Mutating a nanobody against an archaeal Archease

The target was an Archease domain-containing protein from Archaea.

Target sequence: MSAWTRPTTADIGLRVFSSSLDNLFCETTTGMQNLLMTKDSKVNINSIIRHSSQWNVSLRKNGTSDYEILLVKWLEEVLYRNEVHEEFLCELQIMIFDDDEYLNCNAQVDWVDSKLVEKGVEIKAVTSHELIIEQLKENQELGSKWEEVPSFVGPGWYCDIVFDI

Starting nanobody, numbered sequentially along the chain: QVQLVESGGGLVQPGGSLRLSCVASGFTPSLAYMNWFRQAPGKEREFVAGVITLVAFPYYADSVKGRFTVSRDDAKNTVYLQMNSLKPEDTGVYYCKRTEIKTGDTLWGQGTQVTVSS

This is the structural model for those sequences.
């Protein structure tokens, strides 16, 4: 689906709504990457040679599944790959699955050479403050206190997240 | 001195198109929200569309998604709103709002009138 910017002080916040948890992770990741790119890079990125990889993160469970911590861990991996390995994620598919001991995020990723992508802003950190992932039941309404962000009606998932810039 | 000046409004028939401009002057290039709002007579101001400067992040109200497109020319410090398939419900004064991300400093333009009449 889509992401909307929401007001926050000194940082950039997003609200994301999607029909599934897997797609929520994908759309949040795409939103983060779009925050990094200049307009010209976004137009040009489809003409850059793509590479495919699998990227994985895991979170040891403490009796519950903590999707917020998993998302932070995943987005930090994406930032790390860009900054350390010069692998800029441009497209992905995610599968989130749960085993007895771990909550897992497995991603099939297309990436490009980060040196060929012009960035407009640096994301210093993904913050856990004000981070929410929740499921909305059928006909459950999520209102908005921000003029820029629409209301949503379930079923679906939403994410509120803040990026430190 | 800083200001936002909207232009491009006018009278148009339903189904027509208009392109609004918002020129930001007196600002150095910086990370900001540039938002379009509109207000019809007797109604509260509502969000239409916006973009974050310097990066590739546009966003839209549901009522205009697919019909309106926001774009920008960073060299001219200008944000555009391309309005297609206009409806009488789109009638109102369109305002540009800039919010500096690091400080929260906010400025509104004076507005430009859009009238969609049958």
């Amino acid at each position: 689906m889509s992401a909307w910017t929401r007001p926050t002080t000194a940082d950039i916040g997003l609200r994301v709504f999607s029909s599934s948890l897997d797609n929520l992770f994908c759309e949040t990741t795409t939103g983060m990457q779009n925050l990094l790119m200049t307009k010209d890079s976004k137009v040009n990125i489809n003409s850059i040679i793509r590479h495919s990889s699998q990227w994985n993160v895991s979170l040891r469970k403490n009796g519950t599944s903590d999707y917020e911590i998993l998302l932070v861990k995943w987005l930090e991996e994406v930032l790390y790959r860009n900054e350390v390995h010069e692998e800029f994620l441009c497209e992905l598919q995610i599968m989130i699955f749960d085993d007895d001991e771990y909550l897992n995020c497995n991603a099939q990723v297309d990436w490009v050479d980060s040196k060929l992508v012009e960035k407009g802003v640096e994301i210093k950190a993904v913050t856990s403050h004000e981070l929410i992932i929740e499921q909305l039941k059928e006909n459950q309404e999520l209102g908005s206190k921000w003029e820029e962000v629409p209301s949503f009606v379930g079923p679906g998932w939403y994410c509120d997240i803040v990026f430190d810039i | 001195q800083v200001q936002l000046v909207e232009s491009g409004g006018g009278l148009v028939q339903p189904g027509g198109s208009l392109r609004l401009s918002c020129v930001a002057s007196g600002f150095t290039p910086s990370l900001a929200y540039m938002n379009w709002f509109r207000q019809a007579p007797g109604k509260e101001r509502e969000f239409v569309a916006g973009v974050i400067t310097l990066v590739a992040f546009p966003y839209y109200a549901d009522s205009v998604k697919g019909r309106f497109t926001v774009s920008r020319d960073d060299a001219k410090n200008t944000v555009y709103l391309q309005m297609n398939s206009l409806k009488p419900e789109d009638t109102g004064v369109y305002y540009c709002k800039r919010t500096e991300i690091k400080t929260g400093d906010t400025l509104w333009g004076q507005g430009t009138q859009v009238t969609v009449s049958s």

The structures were all predicted, and every statement about binding was inferred from them, with nothing measured.

The first mutant carried Y59A, in the nanobody's CDR2, and its predicted affinity decreased. The tyrosine had rested against target T5, and with alanine in its place no reliable pose emerged. The ring may have helped position the starting design, which remained the incumbent, the best design so far.

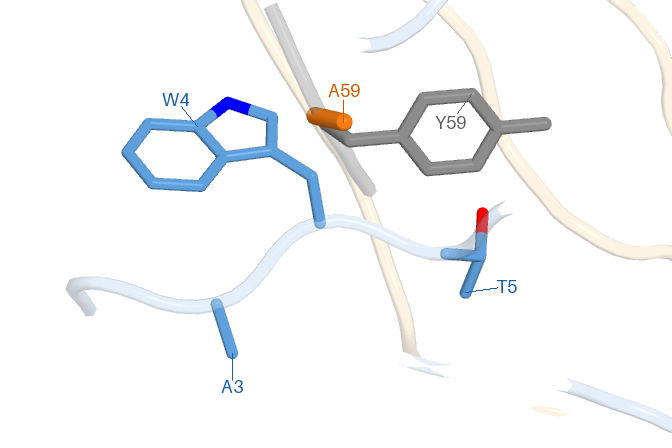
Y59A near target A3, W4 and T5, with the old side chain in gray, the new one in orange and target residues in blue. Only one of the repeated predictions is pictured each time, with dashes for its possible hydrogen bonds; the text counts only contacts that most of the models share.

With V55T, also in CDR2, predicted binding was essentially unchanged. Valine had packed against target L35, G120 and V121. Threonine, similar in shape but bearing a hydroxyl, retained only L35, while nanobody A56 gained a backbone hydrogen bond to target N34. The gain and losses may have balanced, and the mutation was not kept.

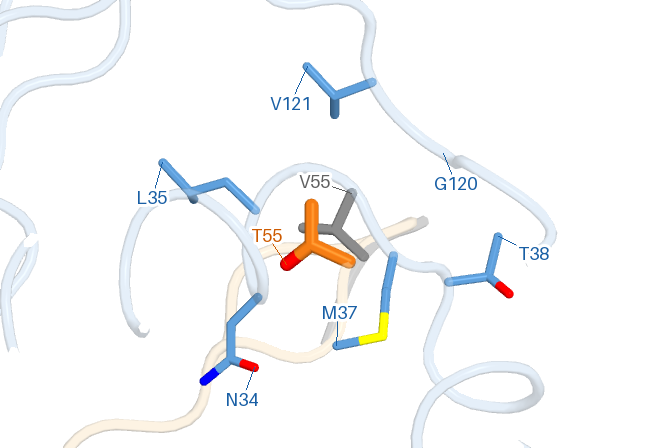
V55T with target N34, L35, G120 and V121.

V55N was predicted to destabilize the complex greatly. Valine's contacts with target L35, G120 and V121 gave way to an uncertain pose. Asparagine lacks the branch next to the backbone that valine and threonine share, and its polar amide probably suited this largely nonpolar patch poorly.

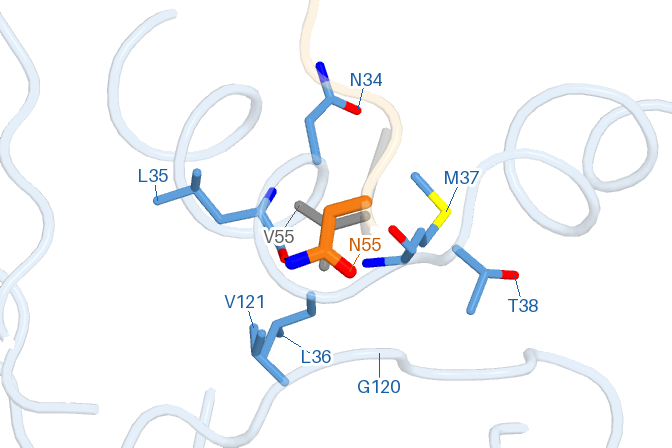
V55N beside target L35, G120 and V121.

One residue along, A56S made no appreciable difference to predicted affinity. Serine, like alanine, formed a backbone-to-backbone hydrogen bond with target M37 and lay against target K42. A small hydroxyl seemed to fit without adding anything, so alanine stayed.

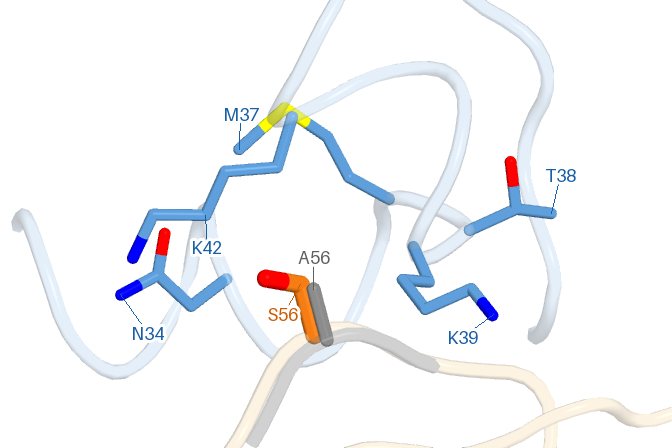
A56S with target M37 and K42.

In CDR3, I101Y was computed to be highly unfavorable. Isoleucine had packed against I12 on a target strand and shared a backbone hydrogen bond with target A10. The mutant could not be placed with confidence, perhaps because a long, rigid ring could not fit where the compact aliphatic side chain had been.

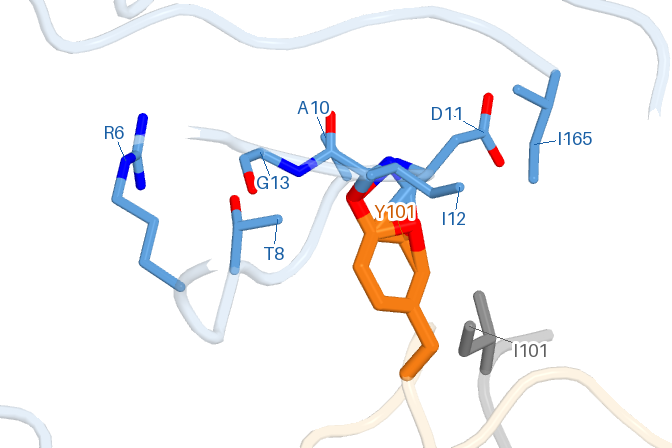
I101Y near target A10, D11 and I12.

Predicted binding was sharply reduced by F57M, in CDR2. The phenylalanine had nestled among target L14, on a strand, and G31, N34 and L35, on a helix. Methionine yielded no dependable pose. Although hydrophobic, it is slender and flexible, and presumably could not replace a broad, flat ring lying against the surface that glycine left open.

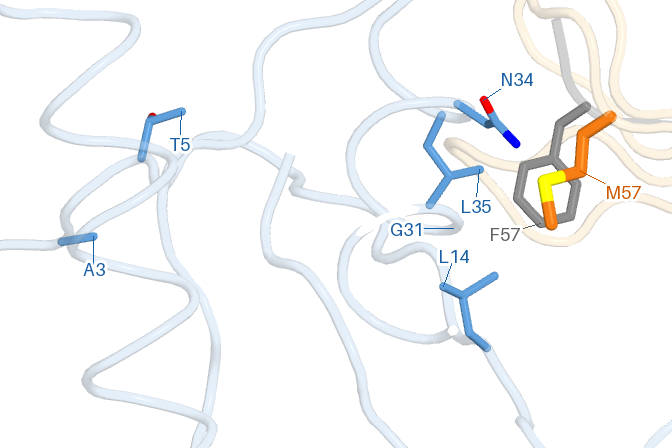
F57M among target L14, G31, N34 and L35.

The CDR1 mutation L31F brought a large decrease in predicted affinity. Leucine had touched target V121, and the phenylalanine mutant had no convincing pose. The bulkier ring may have been hard to accommodate in this particular design, though the contacts did not establish a cause.

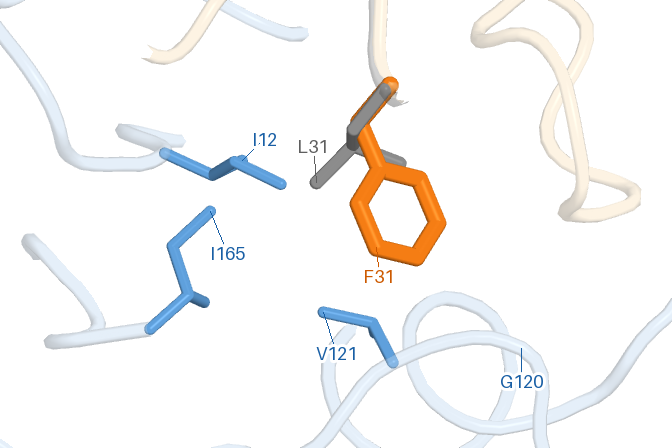
L31F laid onto the earlier design's pose, near target G120 and V121.

A56R was expected to reduce affinity severely. Alanine had sat against target K42, its backbone bonded to target M37, whereas arginine left the pose unresolved. A long, positive side chain probably faced both crowding and repulsion near target K39 and K42. The starting design was still the incumbent.

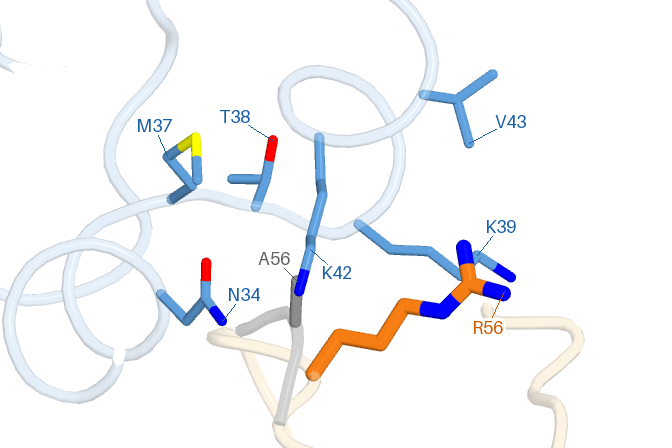
A56R laid onto the earlier design's pose, near target M37, K39 and K42.

With P58D, in CDR2, predicted affinity increased greatly. Neither proline nor aspartate made a persistent contact with the target, but other residues shifted. Nanobody A56 gained packing and a backbone hydrogen bond with target N34, while nanobody F57 lost its contact with that residue. In the framework, F37 picked up target E148 and F47 let go of target E147. Removing proline's backbone constraint may have let the loop settle differently, and a negative charge may have suited the target's lysines. This mutant became the incumbent.

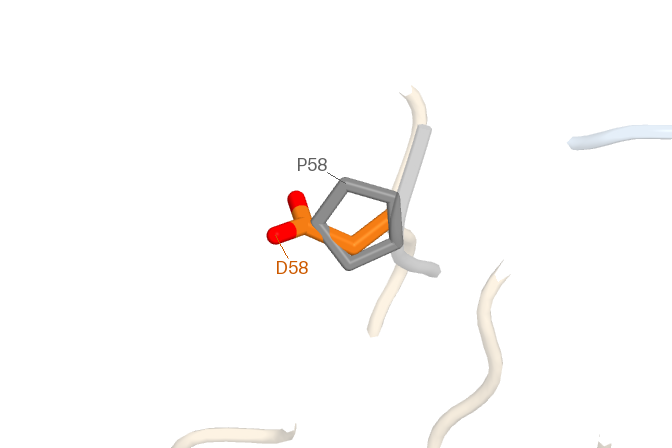
P58D, with no target residue close enough to be drawn.

On that background, A56K was predicted to destabilize the complex strongly. Lysine preserved the backbone hydrogen bonds to target N34 and M37 and the packing on M37, but lost alanine's packing on target N34 and K42. Nanobody D74 also came close to target D40, pairing two negative charges. As with arginine, length and positive charge were both plausible problems, and alanine was retained.

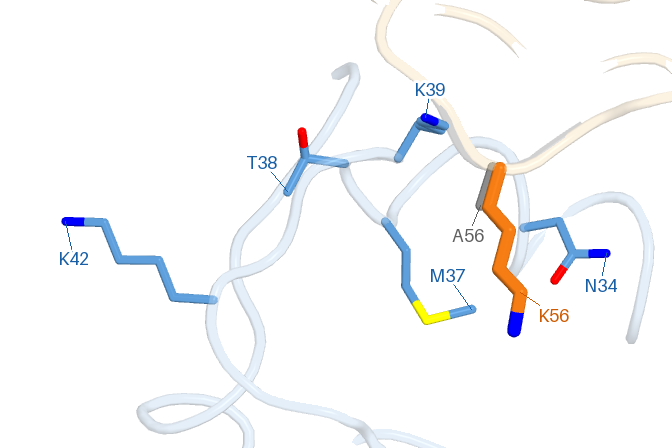
A56K with target N34, M37, K39 and K42.

V55T, now made alongside P58D, was expected to enhance affinity. Threonine held on to target L35 and V121, giving up only G120. Nanobody F57 gained contacts with target W4 and N34, and nanobody D58 formed a salt bridge with target K39. The benefit may have come through these neighbors, with threonine preserving valine's shape. A previously neutral mutation was thus carried forward, and the incumbent became P58D+V55T.

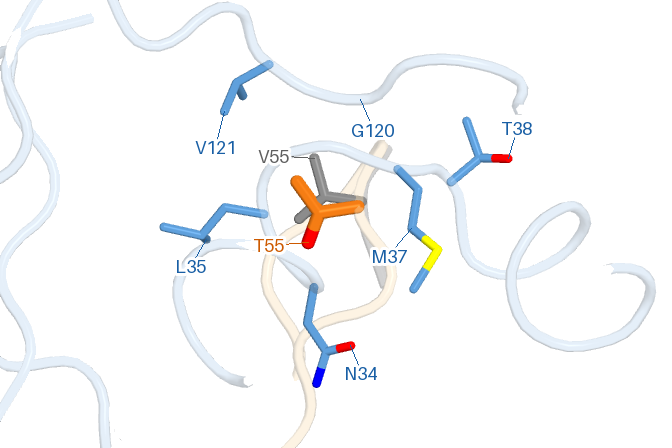
V55T in the P58D design, with target L35, G120 and V121.

F57S reduced predicted binding. In the incumbent, the ring reached target M1, A3 and W4 as well as L14, G31, N34 and L35, whereas serine merely grazed N34 and L35. Nanobody Y33 lost a hydrogen bond to target T5, and nanobody Y59 lost its packing on target W4. A close approach between positive charges, nanobody R72 and target K39, also disappeared, but apparently did not make up for the missing ring. Phenylalanine stayed.

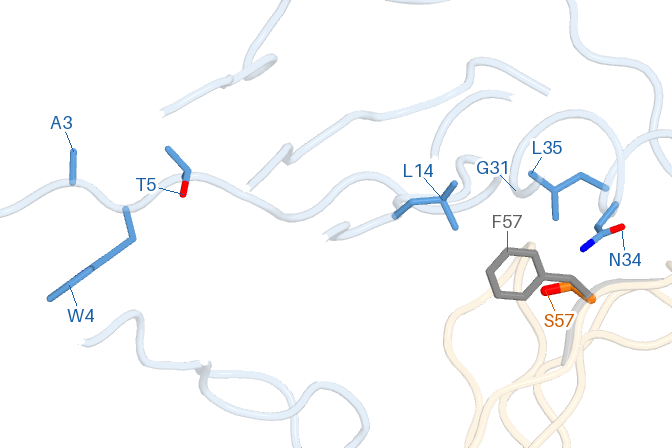
F57S with target W4, L14, G31, N34 and L35.

I101K was computed to be unfavorable. Lysine still packed on target I12, and it added packing on target D11 and a hydrogen bond to that residue's backbone. However, the backbone bond to target A10 was gone. Elsewhere, nanobody Y59 gained target E148, and nanobody Y33 lost its bond to target T5. Together with the tyrosine mutant, this suggested a preference for a compact hydrophobic residue, even beside an acidic one. The incumbent stood.

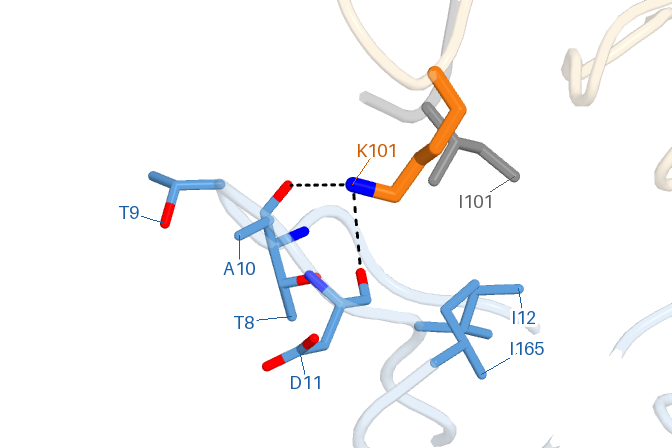
I101K with target A10, D11 and I12.

When Y59A was made in the P58D+V55T design, predicted binding was improved. Tyrosine had packed on target W4 and T5, and alanine made no lasting contact. Hydrogen bonds from nanobody Y33 to target T5 and from nanobody N35 to target E148 also vanished, as did the contact of nanobody F57 with target M1. These losses did not explain the improvement. Possibly the altered loop no longer needed the ring's support, for the same mutation had been unfavorable in the starting design. P58D+V55T+Y59A became the incumbent.

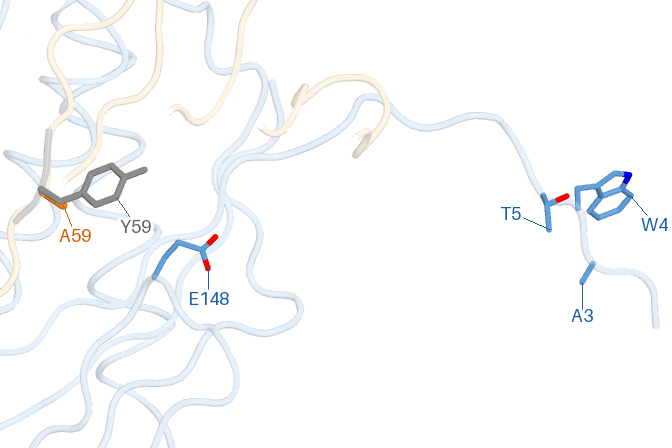
Y59A in the P58D+V55T design, near target W4, T5 and E148.

In this triple mutant, L31F left predicted affinity about where it was. Phenylalanine maintained leucine's contact with target V121 and added target G120. The ring was tolerated here, unlike in the starting design, but touching more of the target brought no evident benefit, and leucine was kept.

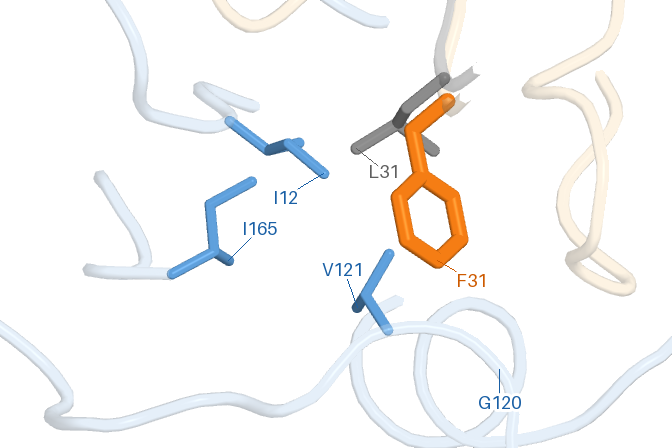
L31F in the triple mutant, with target G120 and V121.

Predicted affinity decreased steeply with F57V. Valine still packed on target N34 and L35, but it lost phenylalanine's contacts with target L14 and G31 and its backbone hydrogen bond to N34. It was probably too short to span the site from helix to strand. Neither hydrophobic replacement, valine or methionine, had matched the aromatic ring, which was retained.

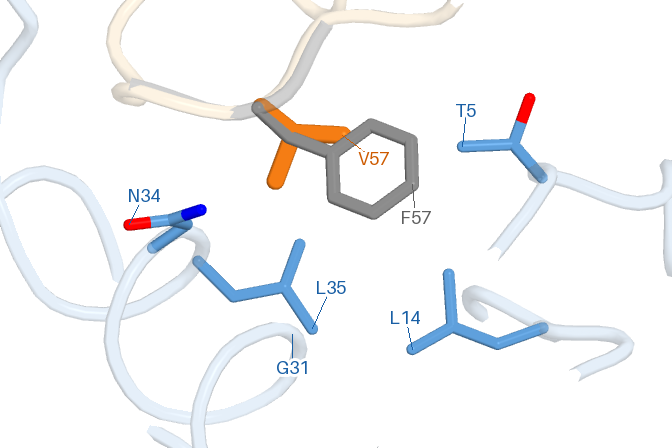
F57V with target L14, G31, N34 and L35.

A56M was computed to be very unfavorable. Methionine kept both of alanine's backbone hydrogen bonds and its packing on target N34 and M37, while exchanging target K42 for T38 and K39. Nanobody I101 regained its backbone bond to target A10, but nanobody F57 lost its own to target N34. Since methionine is uncharged, size offered the simplest common explanation at this position: serine had been tolerated, while all three long side chains carried large predicted penalties.

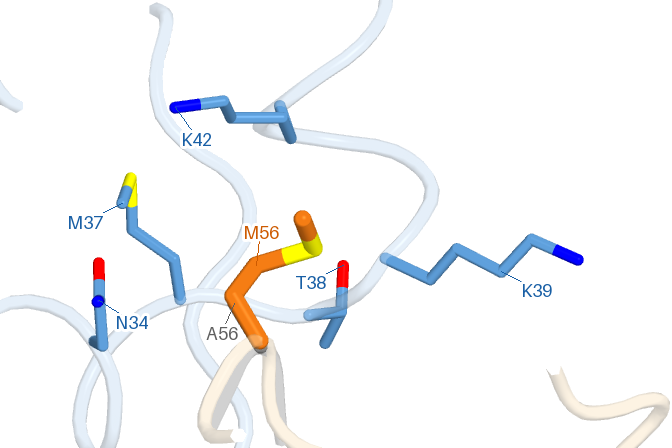
A56M with target N34, M37, T38, K39 and K42.

The best design overall was therefore P58D+V55T+Y59A. Its modelled interface was confident, and its predicted binding was greatly improved over the start.

Final sequence: QVQLVESGGGLVQPGGSLRLSCVASGFTPSLAYMNWFRQAPGKEREFVAGVITLTAFDAYADSVKGRFTVSRDDAKNTVYLQMNSLKPEDTGVYYCKRTEIKTGDTLWGQGTQVTVSS

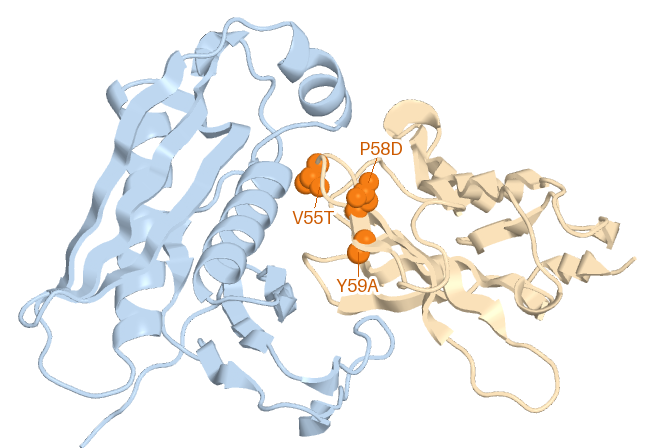
The whole final complex, with the target in pale blue, the nanobody in pale orange and the side chains that differ from the start as orange spheres.

For this target, the predictions favored an interface built around CDR2. They called for phenylalanine at nanobody position 57, against target L14, G31, N34 and L35, and a small residue at 56, whose backbone bonded to target N34 and M37. Position 55 suited a small branched side chain against target L35, with threonine preferred once aspartate had replaced proline at 58. With both of those in place, alanine was favored over tyrosine at 59.

Around that core, the predictions favored isoleucine at nanobody position 101 against target I12, while leucine at 31 sufficed against target V121. In the final model, nanobody F37 and F47 packed on the target's acidic E147 and E148 patch, nanobody R45 and K97 formed salt bridges to E147 and E148 respectively, and nanobody I52 and R72 touched target I12 and K39, although none of these nanobody positions was varied.

The changes to avoid, by these predictions, were long side chains at 56, loss of the ring at 57, asparagine at 55, and tyrosine or lysine at 101. Added contacts alone did not guarantee higher predicted affinity, and the outcomes at 31, 55 and 59 depended on the rest of the nanobody, so a mutation deserved another look once its surroundings had changed.